Engineer: The target is an archaeal coiled-coil protein from Thermoproteaceae, possibly just one domain of it. Its site is a mostly helical surface, addressed here by a 71-residue minibinder.

The target sequence is: MSLDVAYLALGELEKLLSQYDEKLKGIEDTWKAFTDSATRTKSNWDADLPKIKVRIDQLKNVVESLKREQEVLLAKRELGLISDKDYQALSAELQKKIEEYQDKLDSLTRKVAEIEARILYLWARALTREYLSKFDLVELEKKIEDAKSAGRIDDETYAKIKQEIDIMKHTWELLSRLSPSGTA

The starting binder is: SMRKILEFMADYSRKSDSVELKYLARQLEKALDSGDYDFEEVMSLVFFFLVILYRIGDPNYEKIFEELDEI

Backbone model:
């Protein structure tokens, strides 16, 4: 080993380290943007989900209404109020509508569940990196308690967030027991 | 071990009819197949698993936590 390498020199070493510092700052900014976006997306999803569920329930009610119409149609045929020919035509049209709406309901229900899983996955990755230690979770809890006390979040939002934090604490407790080396 | 935790969750999730758990099963299988996972990734996946179980109202939520704790 040569002192020439050590000398090459403090100025060049400082410049190299400064270049890595700038690179790391860029990576950290990208990570923060990801974390903010994942968290905001999850928050928006949680706010929209009750509305989405209402719309899904409305579709369920439409399907049930069509099925009840089908039962009425059958009763009319049995009472002789419509011909067999008219019954078959009207019943076939009604069955087609039931199948179309049921297919759409099934598709939308699957899509809602898929989107939620993707949002929660990205959110879980972001939070795990941000709040990796038990002390970070205590700070997060304090922020949520402060927000509730200040009236910035309602009781329902607080309860949901508190439960999510509790699940993360349980996760931490579980994994820390498996790795006493402190890799967390 | 971390691998056994991933395997437990993958097995449970794969057997479920839940879309959410099937998505998780895909993430777990990717991690198991690569073998390239660290403590942070395992923590993320356990957290994700428990949150899904809670949100879908899986009746085995507390039993699963106990089983994970014993691994």
């Amino acid at each position: 080993m040569s002192l020439d390498v050590a000398y090459l020199a403090l100025g060049e070493l400082e410049k190299l380290l400064s270049q890595y510092d700038e690179k790391l700052k860029g990576i950290e900014d990208t990570w923060k943007a990801f974390t903010d976006s994942a968290t905001r997306t999850k928050s928006n999803w949680d706010a929209d989900l009750p509305k989405i569920k209402v719309r899904i329930d409305q579709l369920k009610n439409v399907v049930e209404s069509l099925k009840r119409e089908q039962e009425v149609l059958l009763a009319k045929r049995e009472l002789g109020l419509i011909s067999d020919k008219d019954y078959q035509a009207l019943s076939a049209e009604l069955q087609k509508k039931i199948e179309e709406y049921q297919d759409k309901l099934d598709s939308l229900t699957r899509k809602v569940a898929e989107i939620e899983a993707r949002i929660l996955y990205l959110w879980a990755r972001a939070l795990t990196r941000e709040y990796l230690s038990k002390f970070d979770l205590v700070e997060l809890e304090k922020k949520i308690e402060d927000a509730k006390s200040a009236g910035r979040i309602d009781d329902e939002t607080y309860a949901k967030i508190k439960q999510e934090i509790d699940i993360m604490k349980h996760t931490w407790e579980l994994l820390s027991r498996l790795s006493p080396s402190g890799t967390a | 071990s971390m691998r056994k935790i991933l395997e437990f969750m993958a097995d449970y999730s794969r057997k479920s009819d839940s879309v959410e758990l099937k998505y998780l099963a895909r993430q777990l299988e990717k991690a198991l197949d690569s073998g390239d996972y660290d403590f942070e990734e395992v923590m993320s996946l356990v957290f994700f698993f428990l949150v899904i179980l809670y949100r879908i109202g899986d009746p085995n939520y507390e039993k699963i936590f106990e089983e994970l704790d014993e691994i």

Analyst: Binder helix 3 lies along a hydrophobic stretch that includes target L120, W123, I167 and L175, with helices 2 and 4 on its flanks. All structures here are modelled, and every effect on binding comes from calculation rather than experiment. Each variant is made from, and compared with, the baseline, meaning the best design so far.

Engineer: Binder I52, in helix 3, has no steady target contact. With I52V, does the binder become less sticky?

Analyst: No, it is predicted to be about equally sticky, so the baseline stays. V52 grazes target L120, and binder F65 loses its contact with target L174. Trimming a methyl group at this marginal position seems to matter little here.

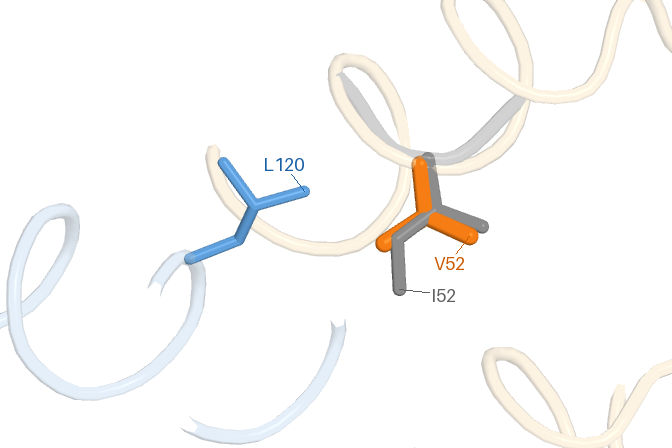
I52V beside target L120, with the old side chain gray, the new one orange and target residues blue. Each close-up shows one of several predicted models, with close polar atoms joined by dashes; a bond that most other predictions lack is treated as absent in the text.

Engineer: Binder F65, in helix 4, rests against target H170 and L174. Is F65K a stronger or weaker binder than the baseline?

Analyst: Stronger, in the prediction, and it becomes the baseline. K65 keeps only the H170 contact, while binder D69 gains a hydrogen bond to target H170 and a backbone hydrogen bond with R177. The flexible lysine may let helix 4 settle into these polar contacts.

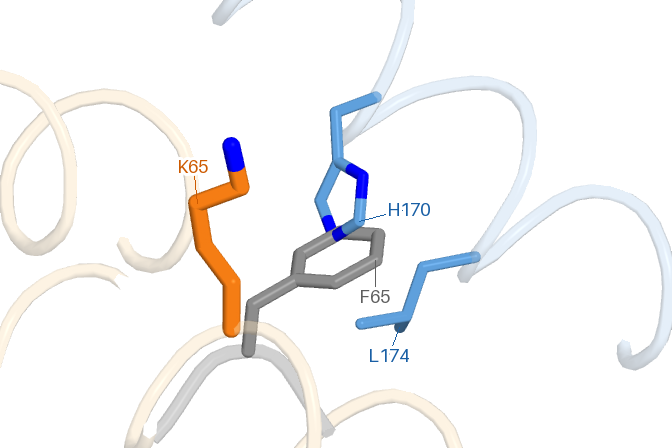
F65K with target H170 and L174.

Engineer: Binder Y23, in helix 2, lies against target A117, R118 and Y121. Would Y23D bind less well?

Analyst: Yes, it is predicted to bind far less well, and it is dropped. No reliable bound arrangement emerges. A short, charged aspartate probably cannot replace the ring's broad packing surface, even with target R118 nearby.

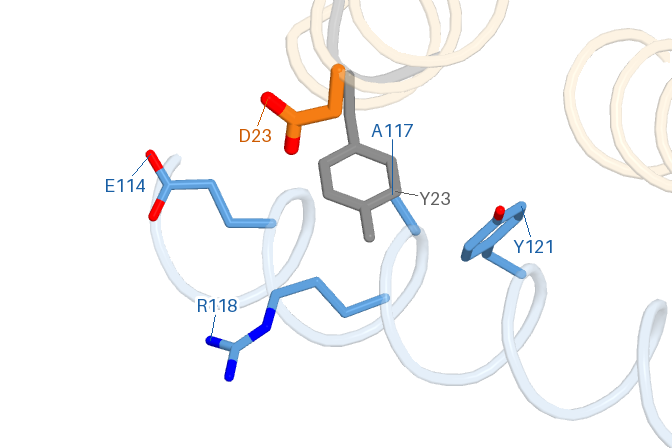
Y23D laid onto the earlier design's pose, with target E114, A117, R118 and Y121.

Engineer: Binder R55, in helix 3, forms salt bridges with target D46, E116 and E164, touches L120, and sits near the like-charged K42. Is R55F likely to reinforce the interaction?

Analyst: No, it is expected to undermine it severely, so R55 stays. The variant cannot be placed with confidence. Phenylalanine has no charge to offer that acidic cluster, which likely explains the loss.

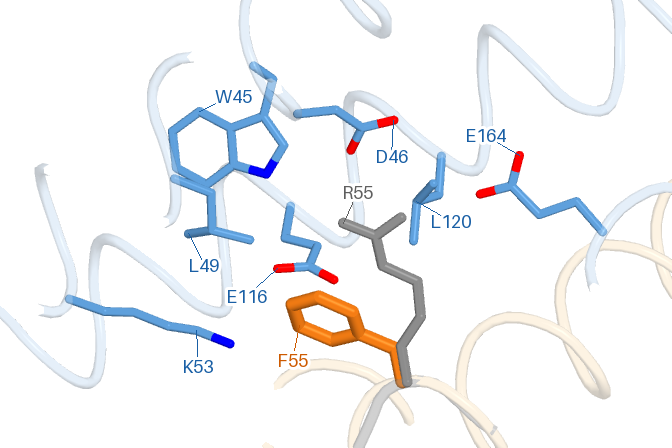
R55F laid onto the earlier design's pose, with target residues including D46, E116, L120 and E164.

Engineer: Binder S1, in a loop, grazes target L178, and Q27 in helix 2 touches target Y121. In helix 4, L68 meets target L174, D69 hydrogen-bonds to target H170, and both make backbone hydrogen bonds with target R177. Does S1M+Q27W+L68V+D69E compromise binding?

Analyst: Yes, predicted binding falls sharply, with no dependable pose, and the set is discarded. The bulky tryptophan or the shorter valine might disturb packing, but the substitutions' effects cannot be separated.

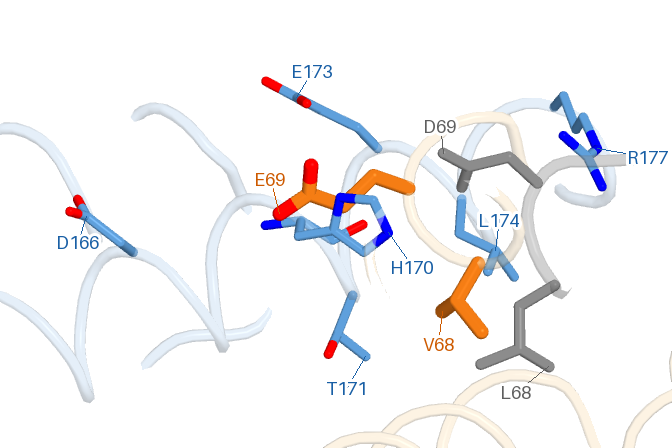
D69E and L68V laid onto the earlier design's pose, with target residues including H170, L174 and R177.

Engineer: Binder F47, in the middle of helix 3, nestles among target W123, A124, L127, I167 and M168. Does F47L make the binder less sticky?

Analyst: Yes, less sticky as modelled, so F47 remains. Leucine reaches the same residues, so the contacts alone do not explain it. It may fill this hydrophobic pocket less completely than the ring does.

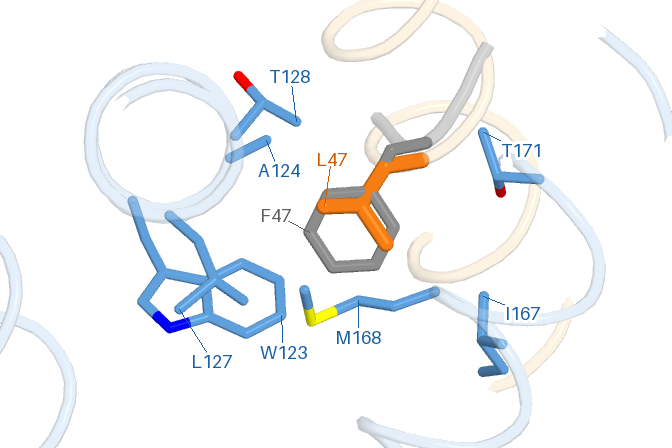
F47L among target residues including W123, A124, L127, I167 and M168.

Engineer: With K65 in place, binder I52 brushes target A117 and L120. Is I52V stronger or weaker than this baseline?

Analyst: Stronger, by prediction, and it is carried forward. V52 retains just a light touch on target L120, which offers no clear reason for the gain. The same substitution is neutral in the starting design, so its effect may depend on the rest of the binder.

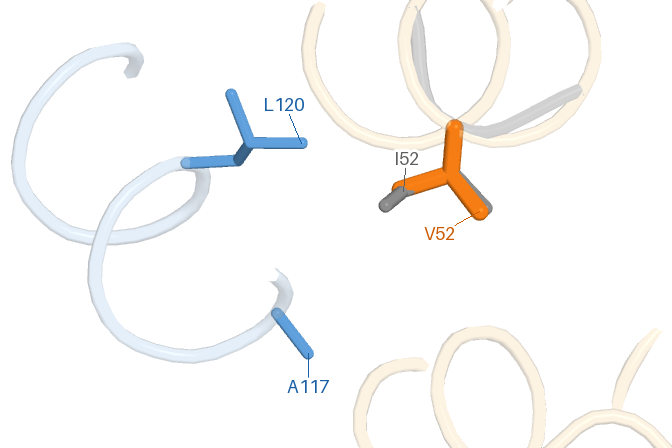
I52V with target A117 and L120.

Engineer: In helix 3, binder E40 forms a salt bridge with target R129 and touches L132, while binder L50 meets target I167. Binder K65 and D69 both contact target H170, and D69 also bonds with target R177. Would E40D+L50S+K65F+D69A bind less well?

Analyst: Yes, far less well in the calculation, and the baseline stands. There is no trustworthy pose to inspect. Serine removes hydrophobic surface, alanine removes side-chain hydrogen bonding, aspartate shortens the acid's reach, and K65F reverses a favorable substitution. Any of these could contribute.

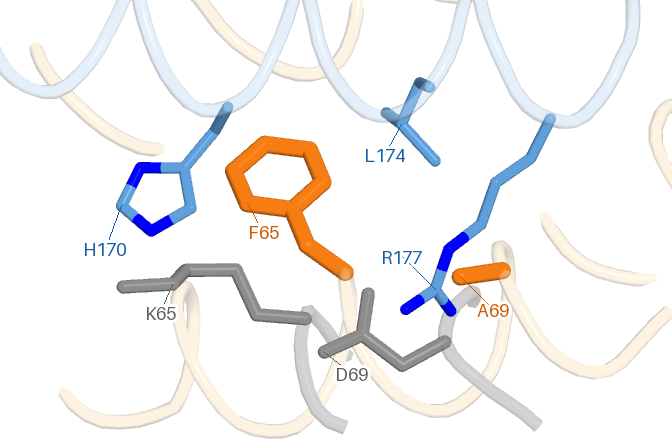
D69A and K65F with target H170, L174 and R177.

Engineer: Binder F39, early in helix 3, leans on target L175 and S179. Is F39V likely to reinforce the interaction?

Analyst: No, the prediction leaves it about as is, and F39 is kept. V39 only skims target L175, and binder E40 loses its packing against target R129, but binder M43 picks up target L132 and T171. Those gains may offset the losses.

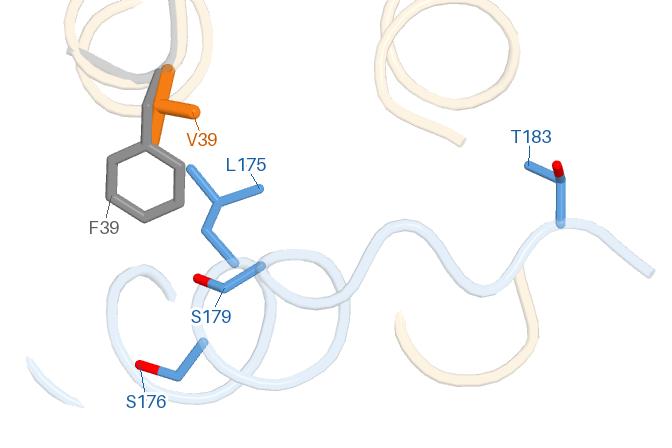
F39V with target L175, S176, S179 and T183.

Engineer: Binder Q27, in helix 2, sits against target Y121. Does Q27I compromise binding?

Analyst: No, its computed binding roughly matches the baseline, which is unchanged. Isoleucine also meets Y121, though binder F39 loses target S179. Either a polar or a nonpolar side chain of this size seems able to make that contact.

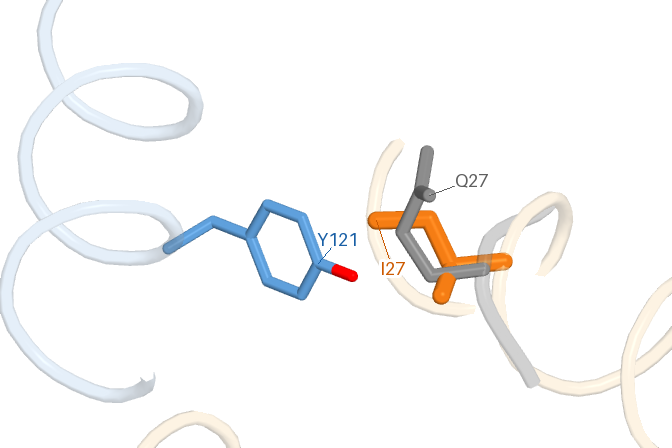
Q27I with target Y121.

Engineer: Binder L24 in helix 2 and E41 in helix 3 have no steady target contacts. Binder M43, in helix 3, touches target T128, W172 and L175, and binder D69 bonds with target H170 and R177. With L24V+E41D+M43F+D69E, does the binder become less sticky?

Analyst: No, it is predicted to become stickier, and this is the new baseline. F43 keeps methionine's partners and adds target L132, M168 and T171, while D41 forms a salt bridge with target R125. V24 has no steady contact, and E69 merely brushes target L174 and R177. Binder F39 also gains target L132, and binder V46 gains target L175. The broader aromatic packing and the salt bridge are plausible causes, but neither is isolated.

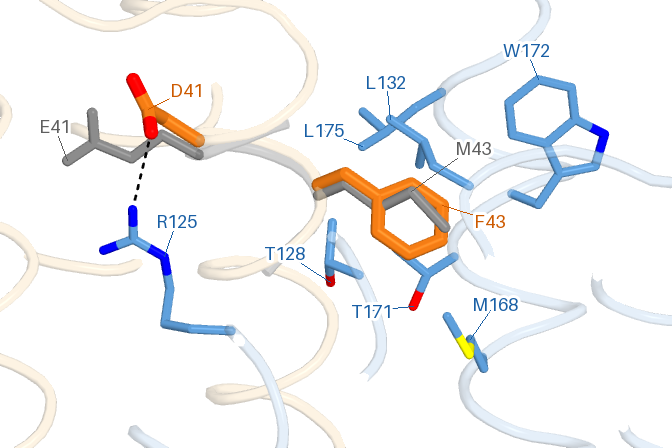
M43F and E41D with target residues including R125, L132, M168, T171 and W172.

Engineer: Binder F47 now touches target T171 as well as W123, A124, L127, I167 and M168. Is F47L stronger or weaker in this setting?

Analyst: Much weaker, as predicted for this baseline, so it is not adopted. Leucine misses target L127 and T171, and binder F43 loses target M168, although binder E69 gains a backbone hydrogen bond with target R177. Again the smaller side chain probably underfills the pocket, and it may also unsettle the neighboring ring.

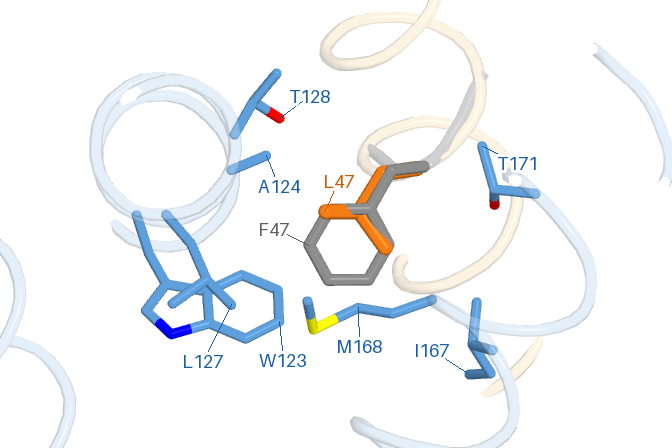
F47L with target residues including W123, L127, M168 and T171.

Engineer: Binder E20, in helix 2, touches target A113 and A117 near the like-charged E116. Binder Y23 covers target A117, R118 and Y121, binder E40 meets target R129 and L132, and binder F47 occupies its pocket. Would E20F+Y23R+E40I+F47Y bind less well?

Analyst: Yes, modelled binding is far poorer, and none of these is kept. F20 adds packing against target E116, but R23 loses target Y121 and brings positive charge beside R118, and I40 loses target L132. Y47 trades target T171 for T128 and hydrogen-bonds to the backbone of target E164. Elsewhere, binder Q27 and S44 gain hydrogen bonds, while F39, S44 and F48 lose some packing. Charge repulsion or a hydroxyl in a greasy pocket could be costly, though no single substitution can be blamed.

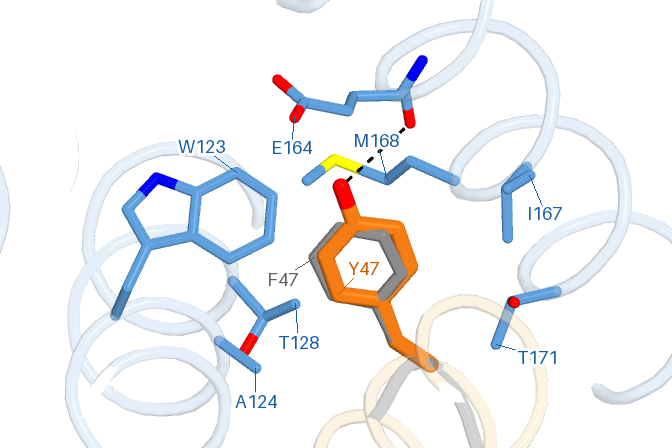
F47Y with target residues including W123, T128, E164, I167 and M168.

Engineer: Alongside F47 and its pocket on helix 3, binder F48 contacts target A117, L120 and Y121. Binder L50 and Y54 both touch target I167, and Y54 also reaches target Q163. Is F47D+F48Y+L50G+Y54F likely to reinforce the interaction?

Analyst: No, it is expected to undermine it greatly, and the baseline holds. The binding geometry is left uncertain. Burying aspartate among hydrophobic residues is usually expensive, and glycine tends to destabilize helices, so these are the likeliest suspects.

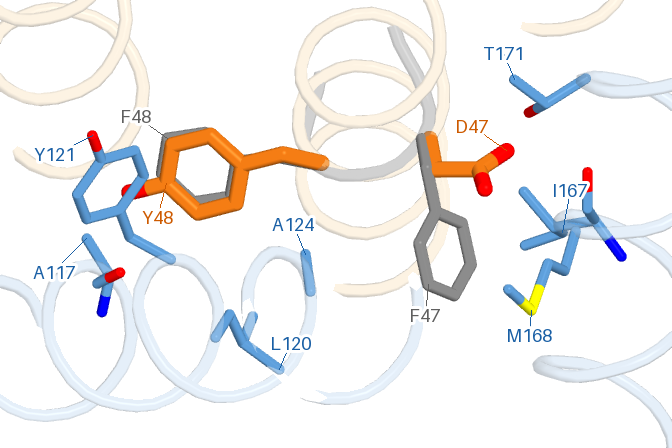
F47D and F48Y laid onto the earlier design's pose, with target residues including L120, Y121, A124 and I167.

Engineer: Binder E69, in helix 4, only skims target L174 and R177. Does E69D compromise binding?

Analyst: No, it about matches the baseline in predicted binding, so E69 stays. Aspartate restores the hydrogen bonds with target H170 and R177, but binder E40, V46 and F47 lose packing against target R129, L175 and T171, respectively. These changes may cancel. This also suggests that D69E contributes little to the gain from L24V+E41D+M43F+D69E.

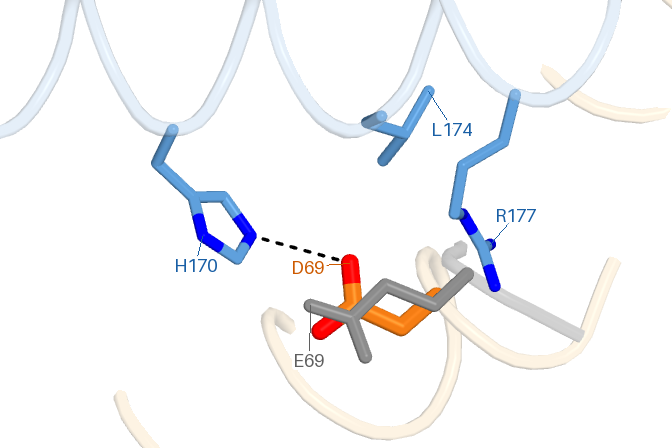
E69D with target H170, L174 and R177.

Engineer: Binder A10, in helix 1, makes no steady target contact. Does A10L make the binder less sticky?

Analyst: No, it is computed to be about equally sticky, and A10 is retained. Leucine does not engage the target either, which probably explains the lack of effect.

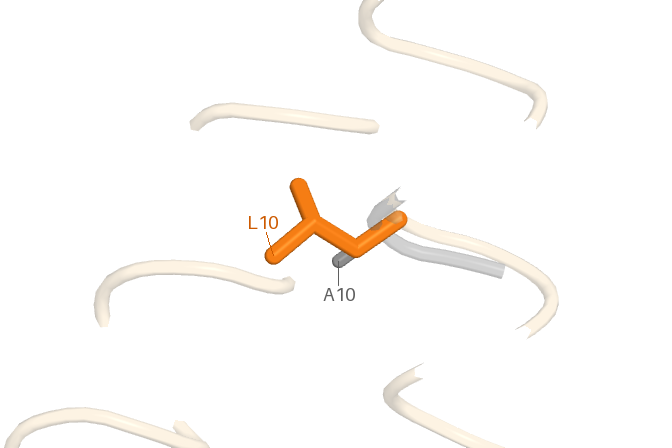
A10L, with no target residue close enough to be drawn.

Engineer: Which design comes out best overall?

Analyst: The one carrying L24V+E41D+M43F+I52V+F65K+D69E. It is predicted to bind far better than the start, with a confidently modelled interface.

Its sequence is: SMRKILEFMADYSRKSDSVELKYVARQLEKALDSGDYDFEDVFSLVFFFLVVLYRIGDPNYEKIKEELEEI

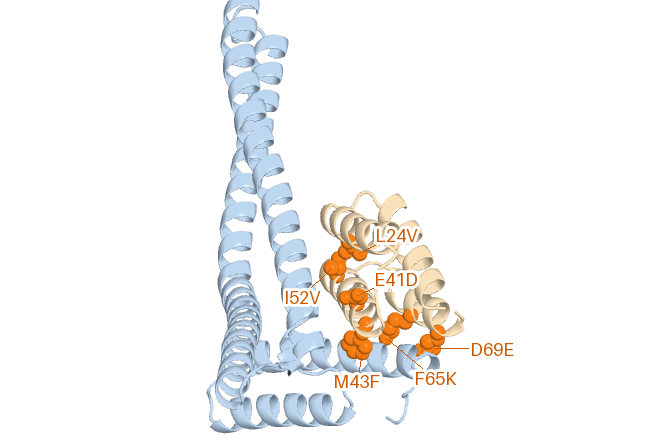
The whole final complex, with the target pale blue, the binder pale orange and side chains that differ from the start as orange spheres.

Engineer: What does this target want from a binder?

Analyst: The predictions favor a large hydrophobic face on binder helix 3. At its center, F47 is preferred over leucine in the pocket around target W123, I167 and M168, with binder F43, V46, F48, L50 and V51 packed around it. They also favor binder R55 facing target D46, E116 and E164, and the ring of binder Y23 against target A117, R118 and Y121. Binder F43 and the salt bridge from D41 to target R125 are supported only as part of a group.

At the edges, lysine is favored over phenylalanine at binder position 65, and valine at 52 helps once that lysine is present. Positions 10, 27, 39 and 69 tolerate the single substitutions tried. The predictions argue against shrinking F47, replacing Y23 with a short acid, or exchanging R55 for an uncharged ring. Less directly, they also warn against putting polar residues or glycine into the hydrophobic face of helix 3.